Target, a DUF3805 domain-containing protein from Planctomycetaceae: MNFFNEYGISFEYPSEWELSKEVDETNGEIQVSVYGADSSFWLISLYFVEIPPEELLAQSVKVFRDEYNELDIYEFKGTMAGKECVGHDIEFVCSELINSAYLRVFKTELFTAFVLYQGTDQDLKTTLKDLEAISTSLECFDNDFEGYLNIV

Starting minibinder: GSLYLRLLREILPDRFNVDDLEAAIAEARRKLRDGSITGRERRIYASRLSQLEVLLVLQIIVYEKTGNGPRQ

Predicted structure:
């Protein structure tokens, strides 16, 4: 397992997965993604500007409704990083491939978080357990913003 | 390895601004449409297309909230 610990969050991810990170200091946003060897990925976006979590979620779901004719959308409520978390589970068809996407939003004292993980149905037979383990390992640390120095 | 890193670099833009995300989306759609990719590569592109589309919408929201506009 590899370990990520920056910008007030931490999570564990599989050793052979690749991490990609983007920081937009001007707009106060950070995106961190980890990618498996196949279609599977796990992504978190942090927004340090005021954005309602429900707006992020609604607009993200709208992407799938607008793009894909064949889809099913299910409600999600639970916890993530010890925070109240809402979202959707989406099954959709892209280029004759069944995909599943898992959308989660939550808010801390310091940022709004958007989590997306997904893959094709075929690849998720192997990787869904890993994606859920990344999500379960996610922690947020509201009381330390030394990572903020590069955002402002 | 190196083959995987090449695919990752080929699909994702260098920056997540609106123009680069739109270009990456257009390329992913083209690859899926023209039938030249199959198997694992096709599954990767299909998954990344929706990722890119979500990132584009979220970037537009951020630009609207910060006042920077979608074409920075």
């Amino acid at each position: 397992m590899n370990f990520f610990n920056e910008y007030g969050i931490s999570f564990e991810y599989p050793s052979e997965w690749e991490l990609s990170k983007e920081v937009d200091e001007t707009n106060g946003e950070i995106q961190v993604s980890v990618y498996g060897a196949d279609s599977s990925f796990w992504l978190i976006s942090l927004y340090f500007v005021e954005i309602p979590p429900e707006e992020l979620l609604a607009q993200s779901v709208k992407v799938f409704r607008d793009e894909y004719n064949e889809l099913d959308i299910y409600e999600f409520k639970g916890t993530m990083a010890g925070k109240e978390c809402v979202g959707h589970d989406i099954e959709f068809v892209c280029s004759e491939l069944i995909n599943s996407a898992y959308l989660r939003v939550f808010k801390t004292e310091l940022f709004t978080a958007f989590v997306l993980y997904q893959g094709t149905d075929q690849d998720l037979k192997t990787t869904l357990k890993d994606l859920e383990a990344i999500s379960t390992s996610l922690e947020c640390f509201d009381n330390d913003f030394e990572g903020y120095l590069n955002i402002v | 390895g190196s083959l995987y890193l090449r695919l990752l670099r080929e699909i994702l833009p260098d920056r997540f601004n609106v123009d680069d995300l739109e270009a990456a989306i257009a390329e992913a759609r083209r690859k899926l449409r023209d039938g030249s990719i199959t198997g694992r590569e096709r599954r990767i592109y299909a998954s990344r297309l929706s990722q890119l589309e979500v990132l584009l919408v979220l970037q537009i929201i951020v630009y609207e909230k910060t006042g920077n506009g979608p074409r920075q």

All structures and binding effects described here come from computational prediction, not from experiment.

## Round 1

The binder receives Y4H, Y63D and K65Y. In helix 1, Y4 rests on target E18 and Y35–A37; in helix 3, Y63 touches target N27, while K65 meets target I51 and forms a salt bridge with E55.

Predicted binding is about the same, so the starting design remains the current lead. H4 keeps only target A37 and D63 grazes N27, but Y65 covers target E50–P52 and hydrogen-bonds to E55. Gains and losses may cancel.

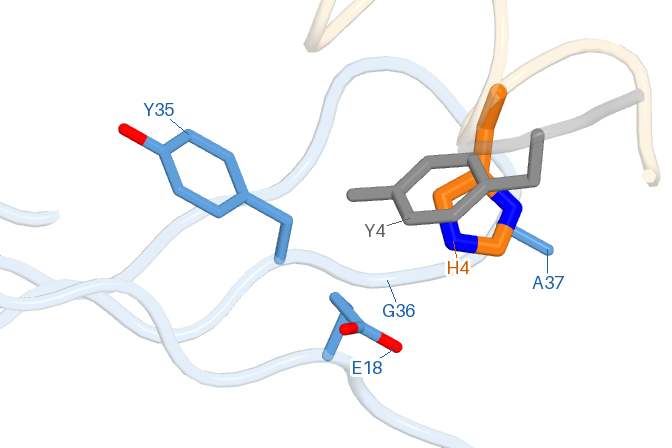
Y4H beside target E18 and Y35–A37, with the old side chain gray, the new one orange and target residues blue. Dashes in these pictures mark polar contacts in a single prediction; only those that persist from model to model count as bonds in the text.

## Round 2

The replacements are L8K, L12Y and L49Y. Binder L8 and L12 lie against target Y35, and L49 just reaches target Y68 and C94.

The set leaves predicted binding essentially unchanged and is not kept. Y49 hydrogen-bonds to target E67, perhaps offsetting the fading contact of positions 8 and 12 with Y35.

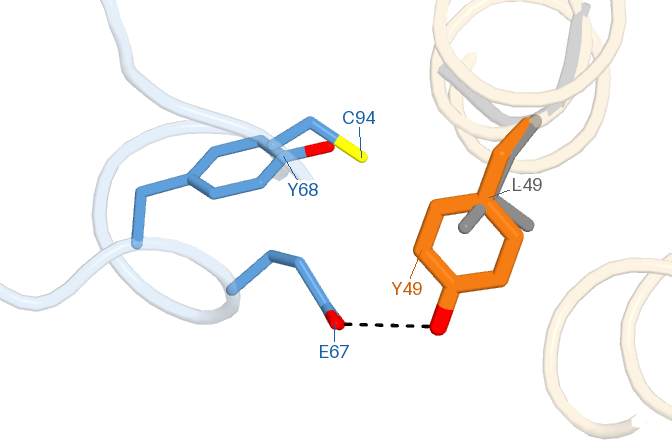
L49Y near target E67, Y68 and C94.

## Round 3

Y4M and K65R alter the binder's contacts with the target's Y35 region and E55, respectively.

Predicted binding holds level, and the current lead stays. M4 still covers target E18, Y35 and G36, without tyrosine's hydrogen bond, while R65 preserves the E55 salt bridge. Both seem to be adequate substitutes.

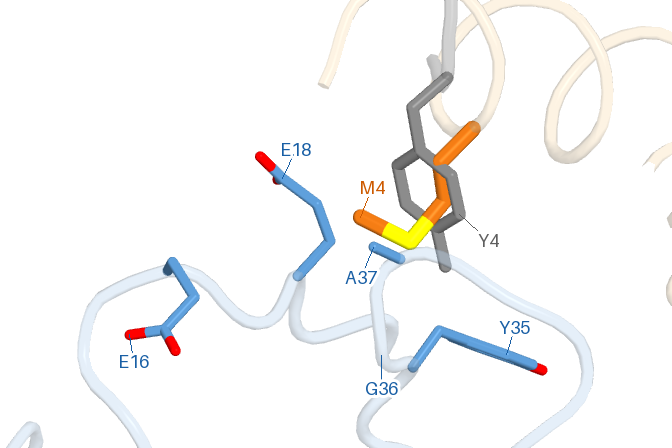
Y4M beside target E18 and Y35–A37.

## Round 4

This round combines R15P, G39P and S50G. Binder R15 brushes target E22, and G39 has no lasting partner. S50, in helix 3, sits against target F64, Y68 and F92 and hydrogen-bonds to Q118.

Predicted binding is stronger, and this becomes the current lead. P15 settles on target E22, P39 makes no steady contact, G50 gives up most of serine's contacts, and binder Y4 moves onto target S39 and F41. Prolines may stiffen the binder, and glycine may ease a tight fit, but their effects cannot be separated.

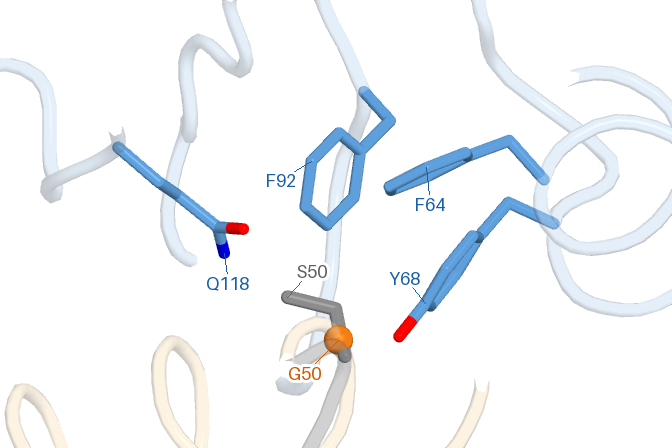
S50G facing target F64, Y68, F92 and Q118.

## Round 5

Y4H and K65Y return on the new background, where binder Y4 touches target Y35, S39 and F41, and K65 pairs with target E55.

There is no clear change in predicted binding, and neither is retained. H4 keeps tyrosine's partners and adds a hydrogen bond to the target D38 backbone. Y65 trades the salt bridge for a hydrogen bond and contact with target I51 and P52, apparently an even exchange here.

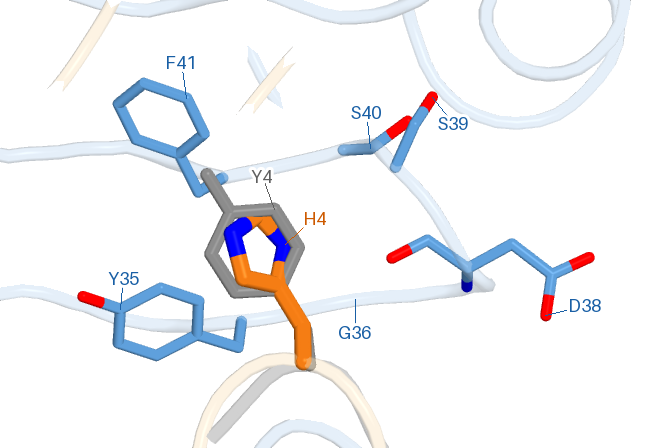
Y4H among target Y35, D38, S39 and F41.

## Round 6

R42Q and A46L lie a turn apart in helix 3. Binder R42 hydrogen-bonds to target S95 and leans on L97, while A46 touches target C94.

Predicted binding is much weaker, and the pair is dropped. Q42 keeps target L97 but loses the S95 bonds, and L46 spreads across C94 and L97. Lost anchoring, crowding by leucine, or both could be responsible.

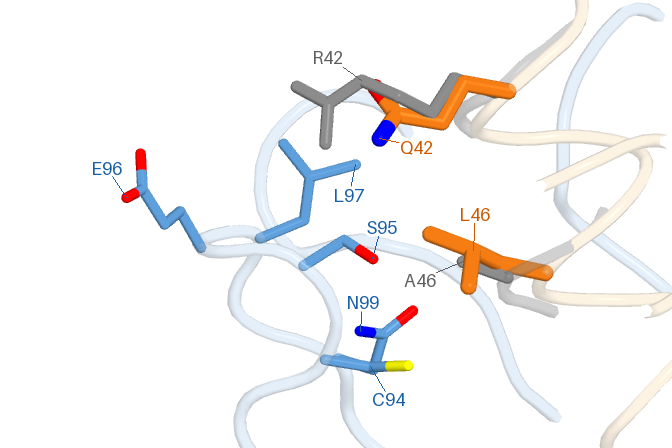
A46L and R42Q along target C94, S95 and L97.

## Round 7

Next come L3A, S47Y and L55V. Binder L3 skims target A37, S47 hydrogen-bonds with target S39 and Q118, and L55 rests on target Q31 and L43.

The design is set aside, with far weaker predicted binding. Its placement on the target is too uncertain to read new contacts. A bulky tyrosine in serine's close-fitting site is a plausible cause, though shortening L55 may also matter.

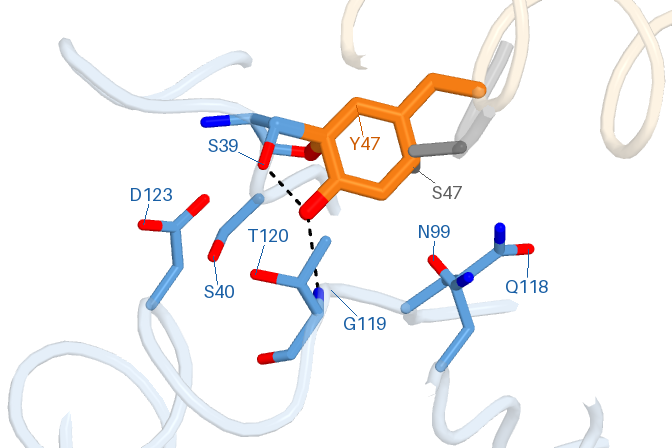
S47Y near target S39, Q118 and T120.

## Round 8

Y4H is paired with Y63D. Binder Y4 lies on target Y35, S39 and F41, and Y63 on target N27.

Predicted binding scarcely moves, so the current lead stands. H4 adds hydrogen bonds to the backbone of target D38 and S39, whereas D63 brings negative charge near target E29. Neither change need be important, or they may balance.

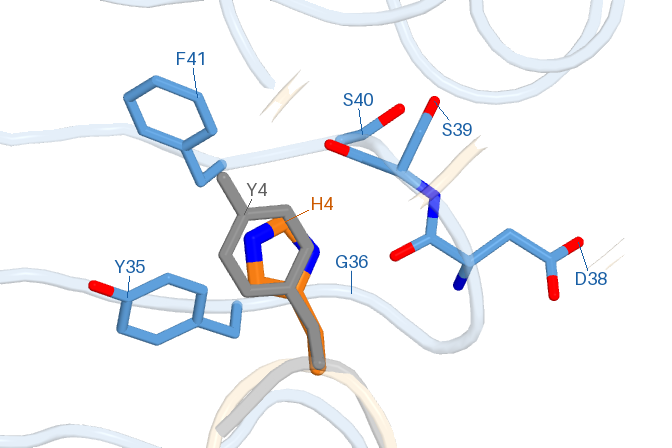
Y4H beside target Y35, D38, S39 and F41.

## Round 9

P15E changes the binder loop residue touching target E22, and L55I reshapes the side chain against target Q31 and L43.

This gives weaker predicted binding and is not carried forward. E15 finds no steady partner, and I55 keeps target Q31 but loses L43. Glutamate may suit this acidic neighborhood poorly, and isoleucine, branching nearer the backbone, may lack leucine's reach.

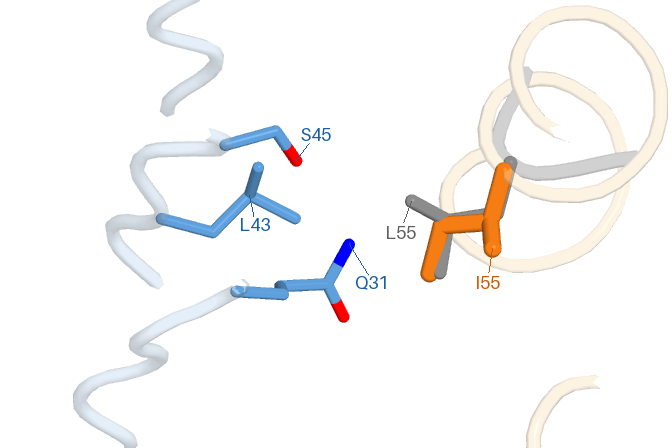
L55I facing target Q31, L43 and S45.

## Round 10

The binder takes F16M, R29K and Y63L. F16 spans target E22–D24, E29 and Q31; R29, in helix 2, forms a salt bridge with target E67; Y63 touches target N27.

With predicted binding about equal, the current lead is retained. M16 holds only target E22 and D24, while K29 and L63 barely reach their partners. New hydrogen bonds from binder D14 to target S20 and Y35 may compensate.

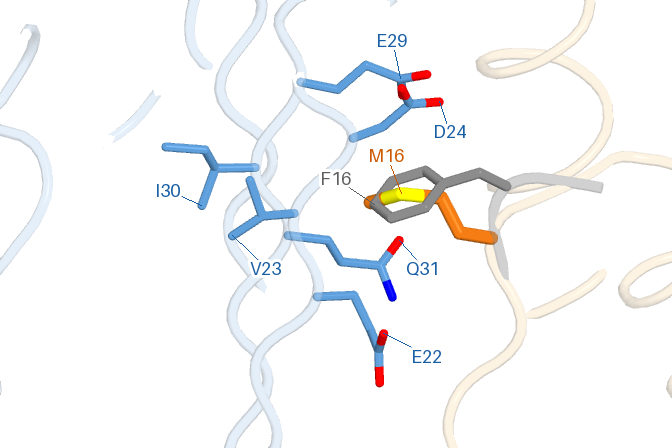
F16M over target E22–D24, E29 and Q31.

## Round 11

K65R, N68R and Q72R put arginines near the binder's C-terminus. K65 pairs with target E55, N68 hydrogen-bonds to target N27, and Q72 has no regular partner.

Predicted binding is comparable, and none is kept. R65 and R68 preserve the old interactions, and R72 stays unengaged. Although salt bridges appear elsewhere, to target D24 and E96, extra positive charge here seems to offer little.

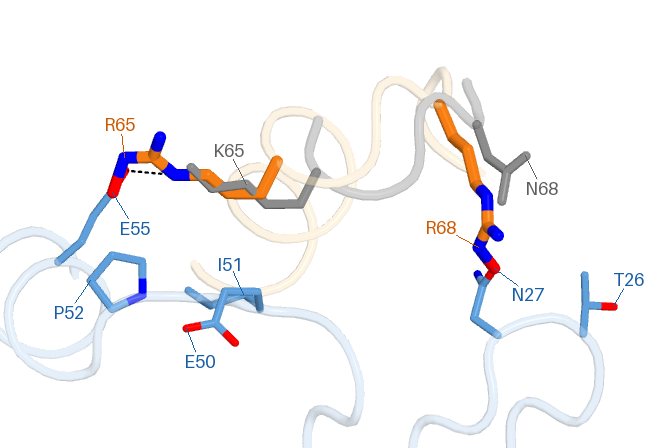
K65R and N68R near target N27, I51 and E55.

## Round 12

F16M now accompanies R42F. Binder F16 covers the target patch around E22, and R42 holds target S95 and L97.

Predicted binding becomes far weaker, leaving the current lead in place. The binder shifts on the target, M16 loses steady contact, and F42 only grazes target S95. Since F16M was tolerated in round 10, suspicion falls on the phenylalanine, which cannot supply arginine's hydrogen bonds.

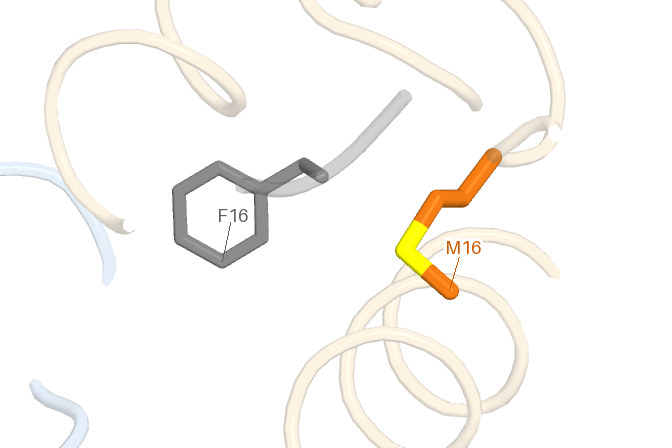
F16M with the old binder laid onto the new pose, and no target residue close enough to draw.

## Round 13

Helix 3 receives R48M and K65Y. Binder R48 has no steady target contact in the current lead, and K65 forms its salt bridge with target E55.

The result is stronger predicted binding, and both replacements enter the current lead. M48 also lacks a steady partner, while Y65 lies on target I51 and P52 and hydrogen-bonds to E55. Tyrosine suits this mixed nonpolar and acidic patch, yet it brought no net gain alongside Y4H. M48 may therefore contribute in a way the contacts do not reveal.

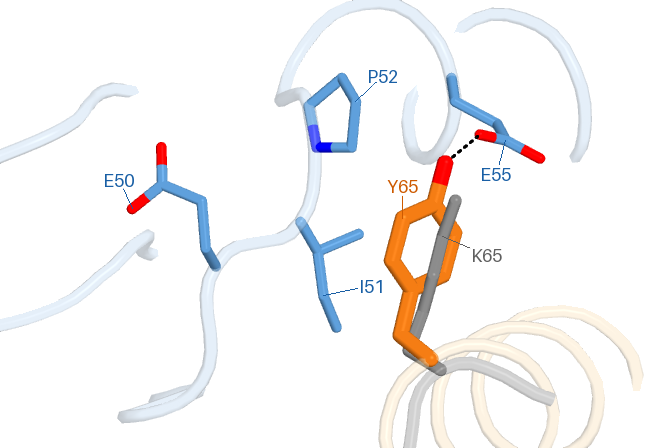
K65Y against target I51, P52 and E55.

## Round 14

F16I and Y63F replace the binder's rings over the target's E22 patch and N27, respectively.

No real difference in predicted binding follows, and the pair is left behind. I16 touches only target D24, and F63 still meets N27. The broad coverage by F16 and the hydroxyl of Y63 both appear dispensable.

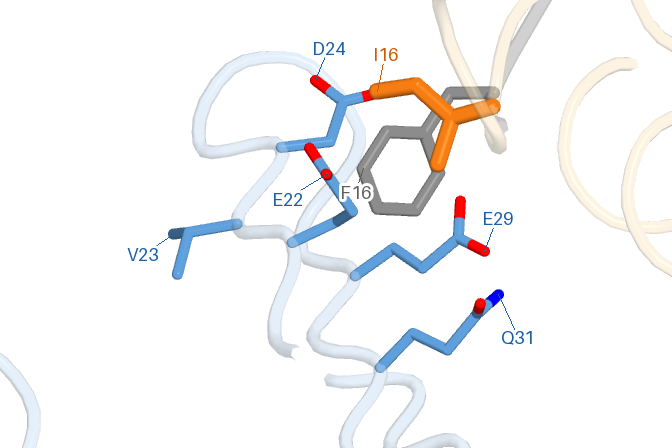
F16I near target E22–D24, E29 and Q31.

## Round 15

This set is F16L, R29Q and L32F. Binder F16 lies across the target's E22 patch, R29 pairs with target E67, and L32 touches target S95.

Predicted binding stays similar, as does the current lead's standing, so nothing is adopted. L16 keeps most of the ring's partners, Q29 loses the salt bridge, and F32 extends to target C94 and L97. The salt bridge may be minor, or the added packing may replace it.

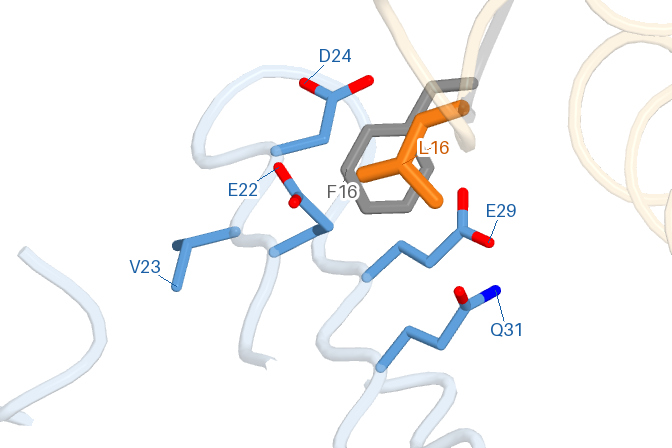
F16L over target E22, D24, E29 and Q31.

## Round 16

The replacements are R43E and E53D. Binder R43 forms salt bridges with target D38 and D123 and touches T120 and Q122. Binder E53 hydrogen-bonds to target Y68, close to the like charge of E67.

Predicted binding is roughly unaffected, and the current lead remains. D53 keeps the hydrogen bond, while E43 loses the salt bridges and rests on target L97 and T120, near acidic D123. The contacts do not explain why this charge reversal is tolerated.

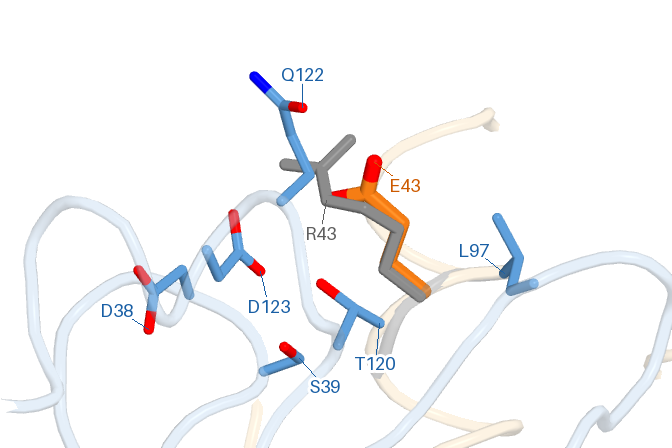
R43E among target D38, L97, T120 and D123.

## Round 17

P15R restores the starting residue where binder P15 touches target E22. Q51V replaces a helix 3 glutamine that hydrogen-bonds to target Y35 and lies on F41 and L43.

Much weaker predicted binding rules the pair out. R15 has no steady contact, and V51 meets target F41, L116 and Q118 but cannot bond to Y35. This site probably favors a longer, polar side chain, though losing the proline may share the blame.

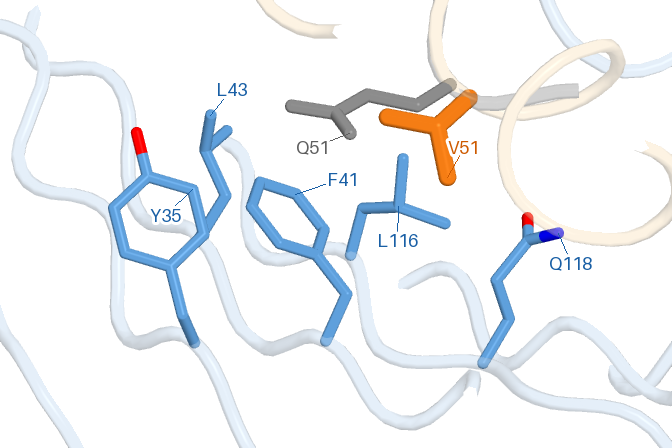
Q51V among target Y35, F41, L43, L116 and Q118.

## Round 18

L5F and N68Y sit near opposite ends of the binder. L5 touches target E18, S20 and Y35, and N68 hydrogen-bonds to target N27.

Predicted binding shows little change, and the current lead holds. F5 keeps leucine's partners, and binder Y68 exchanges the hydrogen bond for contact with target T26. Both sites seem to accept a ring without profiting from it.

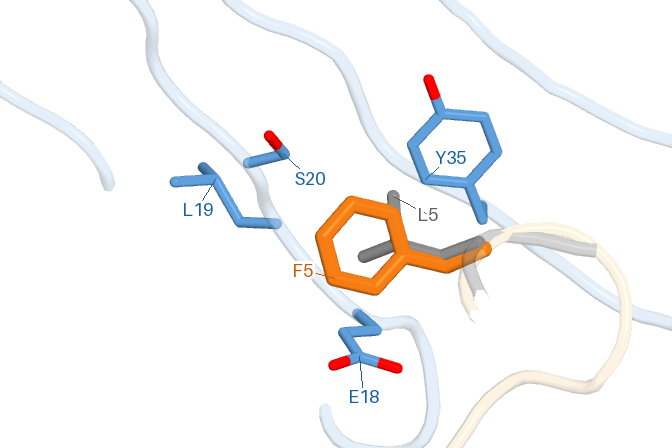
L5F beside target E18, S20 and Y35.

## The final design

The best design comes from round 13 and carries R15P, G39P, S50G, R48M and K65Y. Its interface is modelled with confidence, and its predicted binding is much stronger than the starting design's.

Final sequence: GSLYLRLLREILPDPFNVDDLEAAIAEARRKLRDGSITPRERRIYASMLGQLEVLLVLQIIVYEYTGNGPRQ

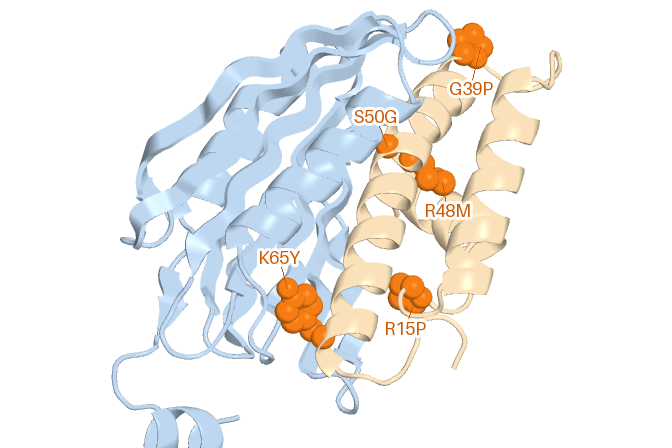
The final complex, with the target pale blue, the binder pale orange and side chains that differ from the start as orange spheres.

The predictions favor an interface built on binder helix 3, although every replacement was tested in combination. They favor arginine at 42 for target S95, small residues at 46, 47 and 50, glutamine at 51 for target Y35, and leucine at 55 for target L43. Binder V54, V57, L58, I61 and V62, never varied, supply nonpolar packing against target residues including Y47, L56, V63, F64 and F114. Tyrosine at 65 fits target I51, P52 and E55, and is favored together with M48; prolines at 15 and 39 are favored together with G50.

Binder positions 4, 5, 16, 29, 43, 63 and 68 appear more forgiving, and extra salt bridges alone promise little. The predictions argue against giving up R42 or P15, adding bulk at 46 or 47, and placing short, β-branched side chains at 51 or 55.